The surface this nanobody covers is a patch of hydrophobic helix side chains, bordered by loops that carry charged residues. It belongs to a bacterial protein annotated as calpastatin, possibly a single domain of it.

Target sequence: MSDKFDLDRFVTKHQEDYETALSEIQQGKKQSHWMWYIFPQLKGLGKSDRAEFYGIASLPEAVAFLQHPLLGSHLKEITTALLPQTATAREIFGKPDDRKLHSSMTLFALVEDDSLFQDVLDKFFAGVYDEKTLKLLGIR

Starting nanobody: QLQLVESGGGLVQAGGSLRLSCTASGSTAYMGWFRQGPGKEREFVAYIDTSDGSTYYADSVKGRFTISRDNAKNTLYLQMNSLKSEDTAVYYCAADPEENPVTVVWGKGTRVTVSS

The two are predicted to dock like this:
Amino acid sequence: MSDKFDLDRFVTKHQEDYETALSEIQQGKKQSHWMWYIFPQLKGLGKSDRAEFYGIASLPEAVAFLQHPLLGSHLKEITTALLPQTATAREIFGKPDDRKLHSSMTLFALVEDDSLFQDVLDKFFAGVYDEKTLKLLGIR
Amino acid sequence: QLQLVESGGGLVQAGGSLRLSCTASGSTAYMGWFRQGPGKEREFVAYIDTSDGSTYYADSVKGRFTISRDNAKNTLYLQMNSLKSEDTAVYYCAADPEENPVTVVWGKGTRVTVSS
């Protein structure tokens, strides 16, 4: 995938932090600061400089992220690691990162044709899509 | 205000072909197709970058569907070949306006039914 979306901003952080993020999720508790670039959400949902910088600006950018050989594979792997967990999203991620997970899984469920992201929505959020995400996209 | 009008939906037998059209009333950065099957939310089918013609496809349609655009008519196409019952859905044209980073403009949809 090309740099037209500046996906290298994510690649750099994945090279630094992805293994830590995966290990923490596999152990059932997020303990360090990686949410913005490991589980990205639409731009406009967060207020911080990091939320703005790592915000996904469009559906084509989300598609490009997911089809990126490094970023897409990492997202699918760490998302799959959530499925055997018995704890809640709040217990694994804490506030407010549980809501960022909801927003991220909603975004990627729209741009992926297998069930992985929908399975996370079903497991942790009663199958309910994040309404703020749908509203920003003009679906609701 | 950008408007999108889809056409070309219908009933087709499995293995058949269908071509969808979508005409945009103004400038777009990206155009694409999403579809919504019964009891599901919308899901990505294909996108085209209107500036350089780059295309992106969902894995489930690669090799069967072709997205293209006629710049002179400001019209997007989706050629659907080797149709399967799983392709049954309402197909929505989507466009990203050049000036609005997150806002997507949607058409009203055109229904495709693939019978076995």
């Amino acid at each position: 995938m090309s740099d037209k979306f500046d996906l290298d901003r994510f690649v750099t952080k994945h090279q630094e932090d992805y293994e830590t993020a995966l290990s923490e999720i596999q152990q059932g508790k997020k303990q360090s600061h990686w949410m913005w670039y490991i589980f990205p959400q639409l731009k406009g949902l967060g207020k911080s400089d990091r939320a703005e910088f790592y915000g996904i600006a469009s559906l084509p950018e989300a598609v490009a992220f997911l089809q990126h050989p490094l970023l897409g594979s990492h997202l699918k792997e760490i998302t799959t690691a959530l499925l055997p967990q018995t704890a809640t999203a709040r217990e694994i991620f804490g506030k407010p990162d549980d809501r960022k997970l909801h927003s991220s899984m909603t975004l990627f469920a729209l741009v992926e044709d297998d069930s992985l992201f929908q399975d996370v929505l079903d497991k942790f959020f009663a199958g309910v899509y994040d309404e703020k995400t749908l509203k920003l996209l003009g679906i609701r | 205000q950008l408007q999108l009008v889809e056409s070309g939906g219908g009933l087709v037998q499995a293995g058949g072909s269908l071509r969808l059209s979508c005409t945009a009333s103004g400038s777009t950065a990206y155009m694409g197709w999403f579809r919504q099957g019964p009891g599901k939310e919308r899901e990505f089918v294909a996108y085209i970058d209107t500036s350089d013609g780059s295309t992106y496809y969902a894995d489930s349609v690669k090799g069967r569907f072709t997205i293209s655009r006629d710049n002179a008519k400001n019209t997007l196409y989706l050629q659907m070949n080797s149709l399967k019952s799983e392709d049954t859905a309402v197909y929505y044209c989507a466009a990203d306006p050049e000036e609005n980073p997150v806002t997507v403009v949607w058409g009203k949809g055109t229904r495709v039914t693939v019978s076995s």

All structures and outcomes here come from computation, not from measurement. Residues are numbered sequentially along each chain, without an antibody numbering scheme. Each round mutates the reference, the best design so far, which is initially the starting nanobody.

Problem: What does V104L, in the binder's CDR3 loop, do to the complex?

Solution: Predicted binding is much weaker. Like valine, leucine rests against target Leu59, and new hydrogen bonds reach the backbone of target Leu136 and Leu137. However, binder Trp106 loses its packing with Leu59, and binder Val102 its backbone hydrogen bond to target Ala57. The longer side chain may displace its neighbours.

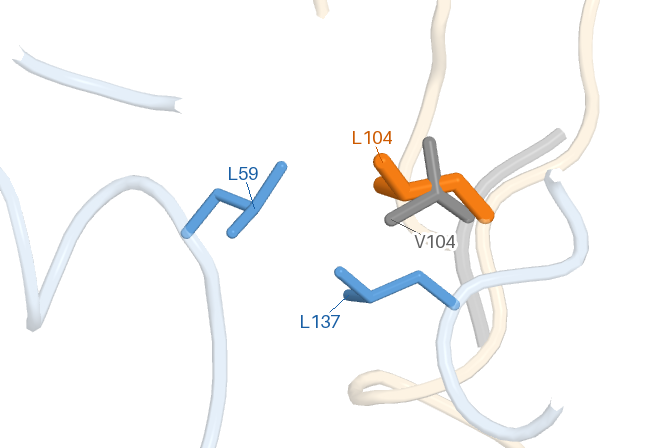
V104L beside target Leu59 and Leu137, with the old side chain gray, the new one orange and target residues blue. Only one of the repeated predictions is pictured each time, with dashes for its possible hydrogen bonds; a bond that most other predictions lack is treated as absent in the text.

Problem: How does Y56H, at the edge of CDR2, fare?

Solution: It underperforms badly in silico. The tyrosine lies against target Val63, whereas the histidine variant cannot be placed reliably on the target. A smaller, more polar ring may cover that valine poorly.

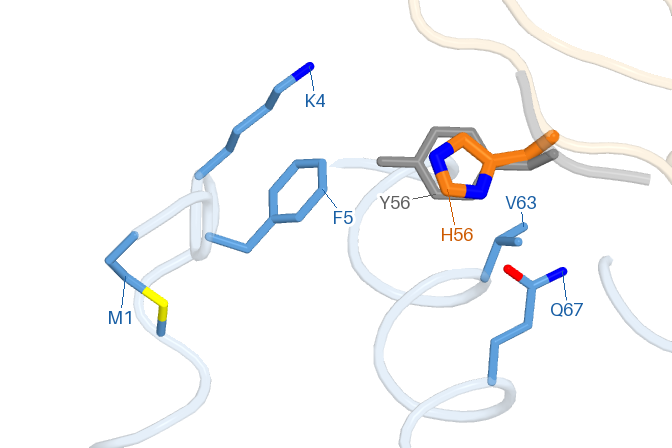
Y56H with target Lys4, Phe5, Val63 and Gln67.

Problem: What happens with an acid at that position, Y56D?

Solution: Predicted affinity decreases sharply, and again no dependable binding arrangement emerges. Both replacements suggest that the spot beside target Val63 prefers a large, less polar side chain.

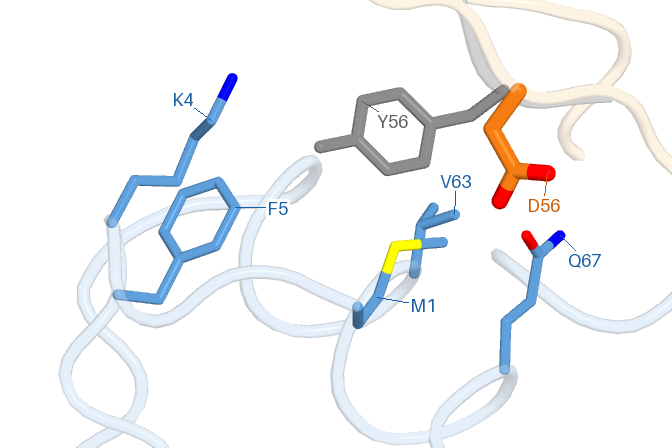
Y56D laid onto the reference's pose, near target Lys4, Phe5, Val63 and Gln67.

Problem: Y47I swaps a ring for a branched chain where CDR2 begins. What follows?

Solution: The mutation is predicted to destabilize the complex severely. Binder Tyr47 spans target Leu59 and Pro60, and with isoleucine the docking becomes uncertain. Hydrophobicity alone seems insufficient, so the ring's reach or shape probably matters.

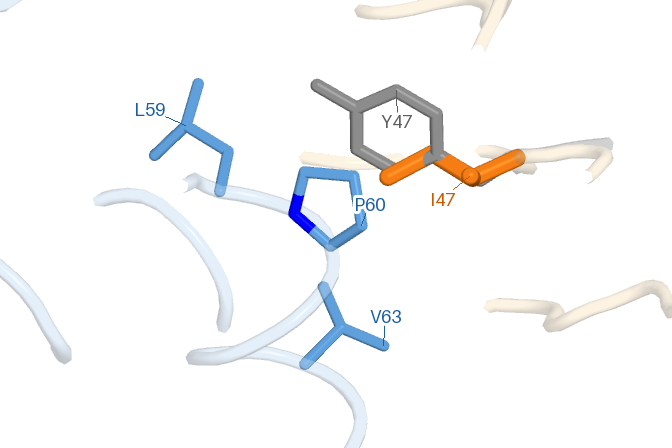
Y47I with target Leu59, Pro60 and Val63.

Problem: What is the effect of Y30K in CDR1?

Solution: Predicted binding is far weaker. Tyrosine nestles against target Phe5 and Pro60, while the lysine variant has no trustworthy placement. A flexible, charged chain is probably a poor partner for those nonpolar rings.

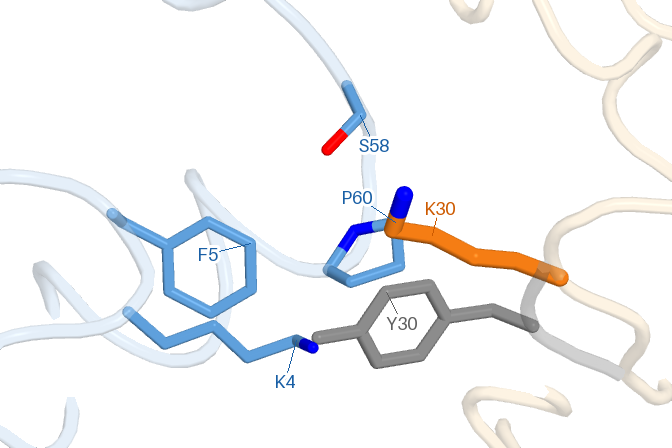
Y30K with target Lys4, Phe5, Ser58 and Pro60.

Problem: How does V102M, in CDR3, compare with the reference?

Solution: Predicted affinity is essentially unchanged, so valine stays. Methionine keeps the packing with target Ala57 and reaches target Lys43, but gives up the backbone hydrogen bond to Ala57. Gain and loss may cancel.

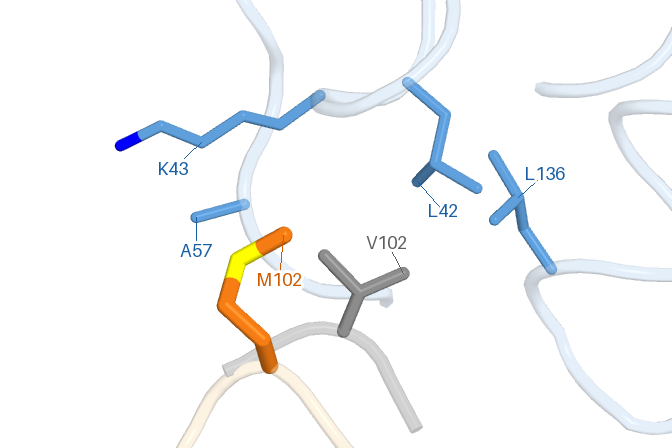
V102M with target Leu42, Lys43, Ala57 and Leu136.

Problem: What comes of P101D, one residue earlier in the loop?

Solution: It underperforms by a wide margin in silico. Proline only grazes target Ala57 and Ser58, and aspartate grazes Ala57, so the contacts do not explain the drop. Proline may help hold CDR3 in shape.

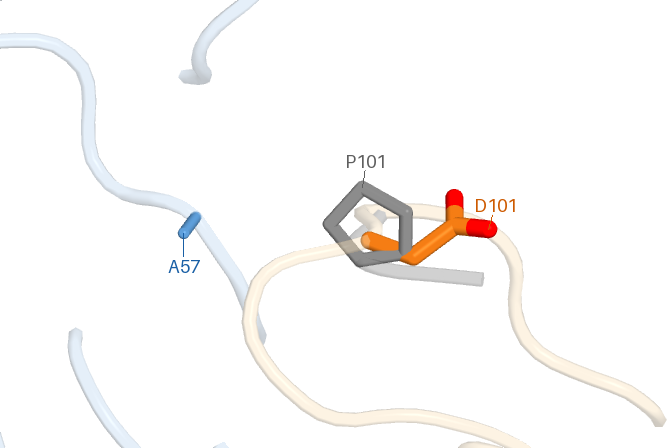
P101D beside target Ala57.

Problem: V102F puts an aromatic ring into CDR3. How does it do?

Solution: Predicted binding is weaker. Like methionine, phenylalanine meets target Lys43 and Ala57 and lacks valine's backbone hydrogen bond. The contacts do not separate the two variants, though a rigid ring may be harder to accommodate than a flexible chain.

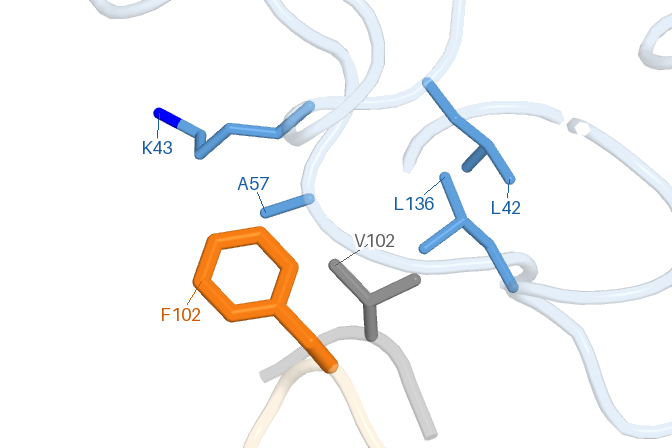
V102F with target Leu42, Lys43, Ala57 and Leu136.

Problem: What does Y30W do in CDR1?

Solution: Predicted affinity increases, and this design becomes the reference. Where tyrosine touches target Phe5 and Pro60, tryptophan covers Leu59 and Pro60. Its broad ring plausibly suits this hydrophobic stretch of helix. The gain comes despite losses elsewhere: binder Tyr47 leaves Leu59, binder Tyr56 leaves target Val63, and binder Val102 drops its hydrogen bond to target Ala57.

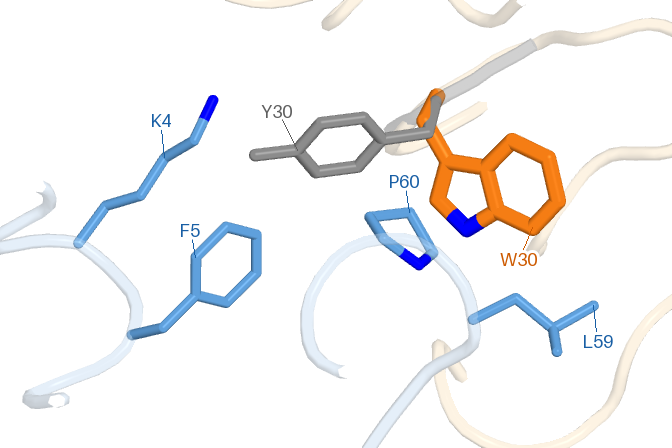
Y30W with target Lys4, Phe5, Leu59 and Pro60.

Problem: With Trp30 in place, how does the binder respond to D96H at the start of CDR3?

Solution: The change is predicted to destabilize the complex greatly. Aspartate now only brushes target Ser58, and histidine makes no lasting contact with the target. The interface offers little explanation, but aspartate may support the loop's own structure.

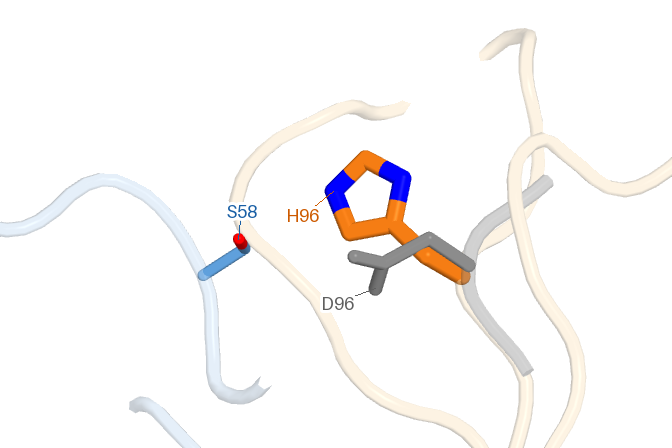
D96H near target Ser58.

Problem: What does V104L do in the Trp30 background?

Solution: Predicted affinity decreases steeply. Valine here skims target Leu59 and Leu137, and leucine packs against both. Binder Val102 also reaches target Leu42, and binder Thr103 hydrogen bonds to the backbone of target Leu136. Yet binder Trp106 again parts from Leu59, which suggests that this contact matters more than the additions.

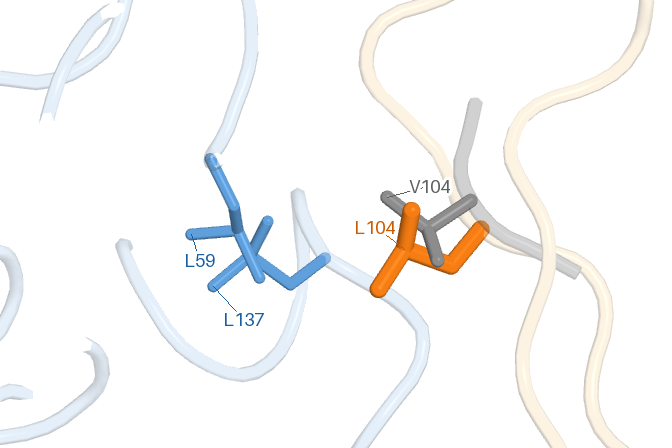
V104L in the Trp30 design, with target Leu59 and Leu137.

Problem: T28V replaces a hydroxyl with a methyl group in CDR1. What is the result?

Solution: The variant and the reference perform about equally in silico, and threonine is kept. Neither side chain engages the target steadily, which fits the lack of effect.

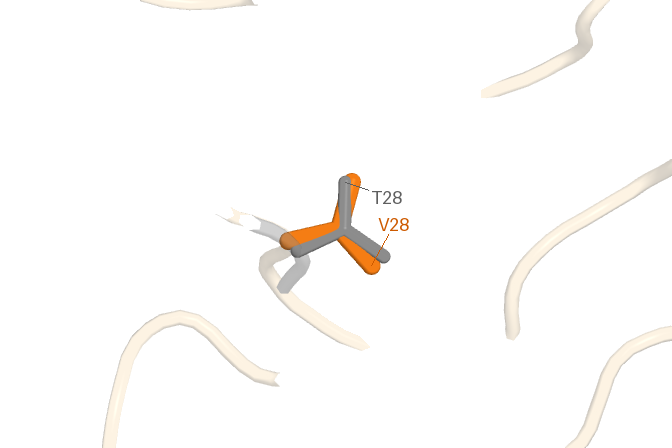
T28V, with no target residue close enough to be drawn.

Problem: What about a smaller side chain in CDR3, V104A?

Solution: Predicted binding holds about level, and the reference stands. Alanine, like valine, makes only glancing contact with target Leu59 and Leu137, and also skims Leu136 and Gly138. Binder Val102 settles against target Ala57. Valine's extra bulk appears dispensable.

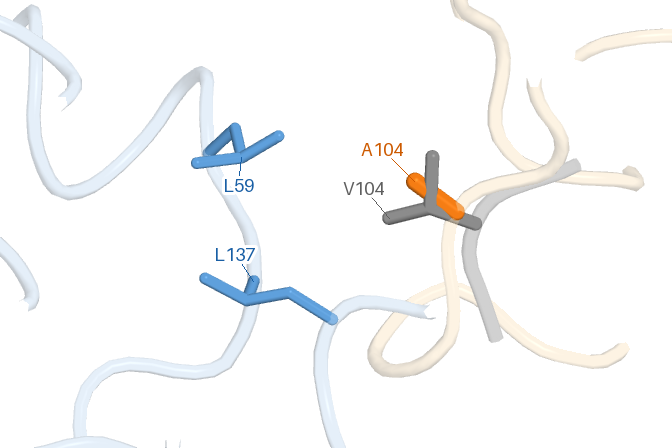
V104A with target Leu59 and Leu137.

Problem: How does W30R change the picture?

Solution: Predicted binding becomes much weaker. Without the tryptophan over target Leu59 and Pro60, the binder finds no convincing position. As with lysine, a positive charge seems ill suited to this nonpolar surface.

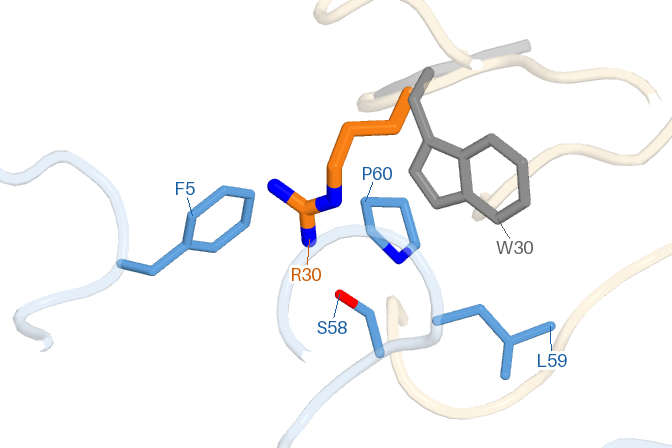
W30R with target Phe5, Ser58, Leu59 and Pro60.

Problem: What happens when V104P brings another proline into CDR3?

Solution: It is predicted to stabilize the complex and is carried forward. Valine's light touch on target Leu137 becomes real packing with proline. Binder Thr103 also leans on Leu137 and hydrogen bonds to the backbone of target Leu136. That bond appears with leucine too, so it cannot explain the gain alone. Unlike leucine, proline leaves binder Trp106 on target Leu59, and its compact ring may steady the loop without crowding it.

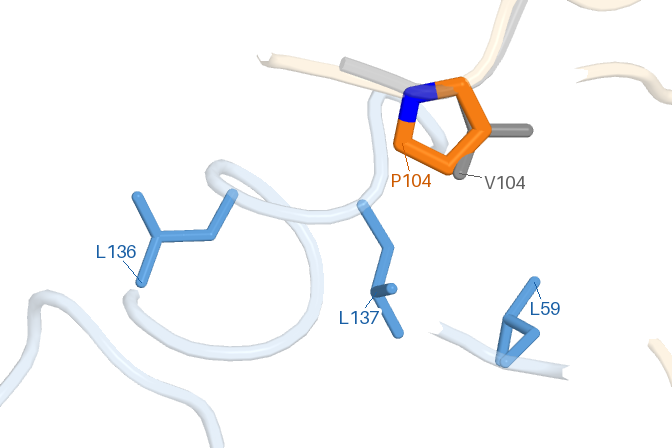
V104P with target Leu59, Leu136 and Leu137.

The best design overall is Y30W+V104P, which far outperforms the starting nanobody in silico and has a confidently modelled interface.

Final sequence: QLQLVESGGGLVQAGGSLRLSCTASGSTAWMGWFRQGPGKEREFVAYIDTSDGSTYYADSVKGRFTISRDNAKNTLYLQMNSLKSEDTAVYYCAADPEENPVTPVWGKGTRVTVSS

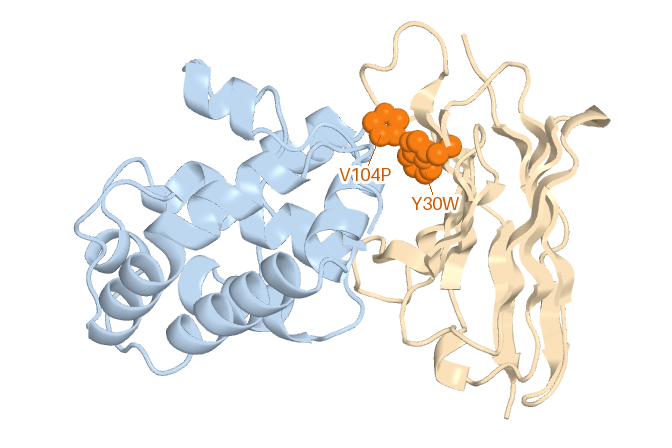
The final complex, with the target pale blue, the binder pale orange and the Y30W+V104P side chains as orange spheres.

For this target, the predictions favor aromatic cover over its Leu59, Pro60 and Val63, supplied by binder Trp30, Phe34, Phe44, Tyr47 and Trp106. Tryptophan is the best residue tried at binder position 30, and tyrosine is preferred at 47 and 56, the latter ending up hydrogen bonded to target Lys4. Position 104 favors a compact residue, with proline against target Leu137 doing best.

Polar contacts surround this core, although no round tests them directly. Binder Asp49 and Asp52 form salt bridges with target Lys4, binder Glu41 pairs with target Arg140, and binder Ser60 hydrogen bonds to target Asp113.

In the binder, the predictions argue against a positive charge at 30, phenylalanine at 102 and leucine at 104. They also favor keeping Asp96 and Pro101, where the replacements tried are costly even though these residues hardly touch the target.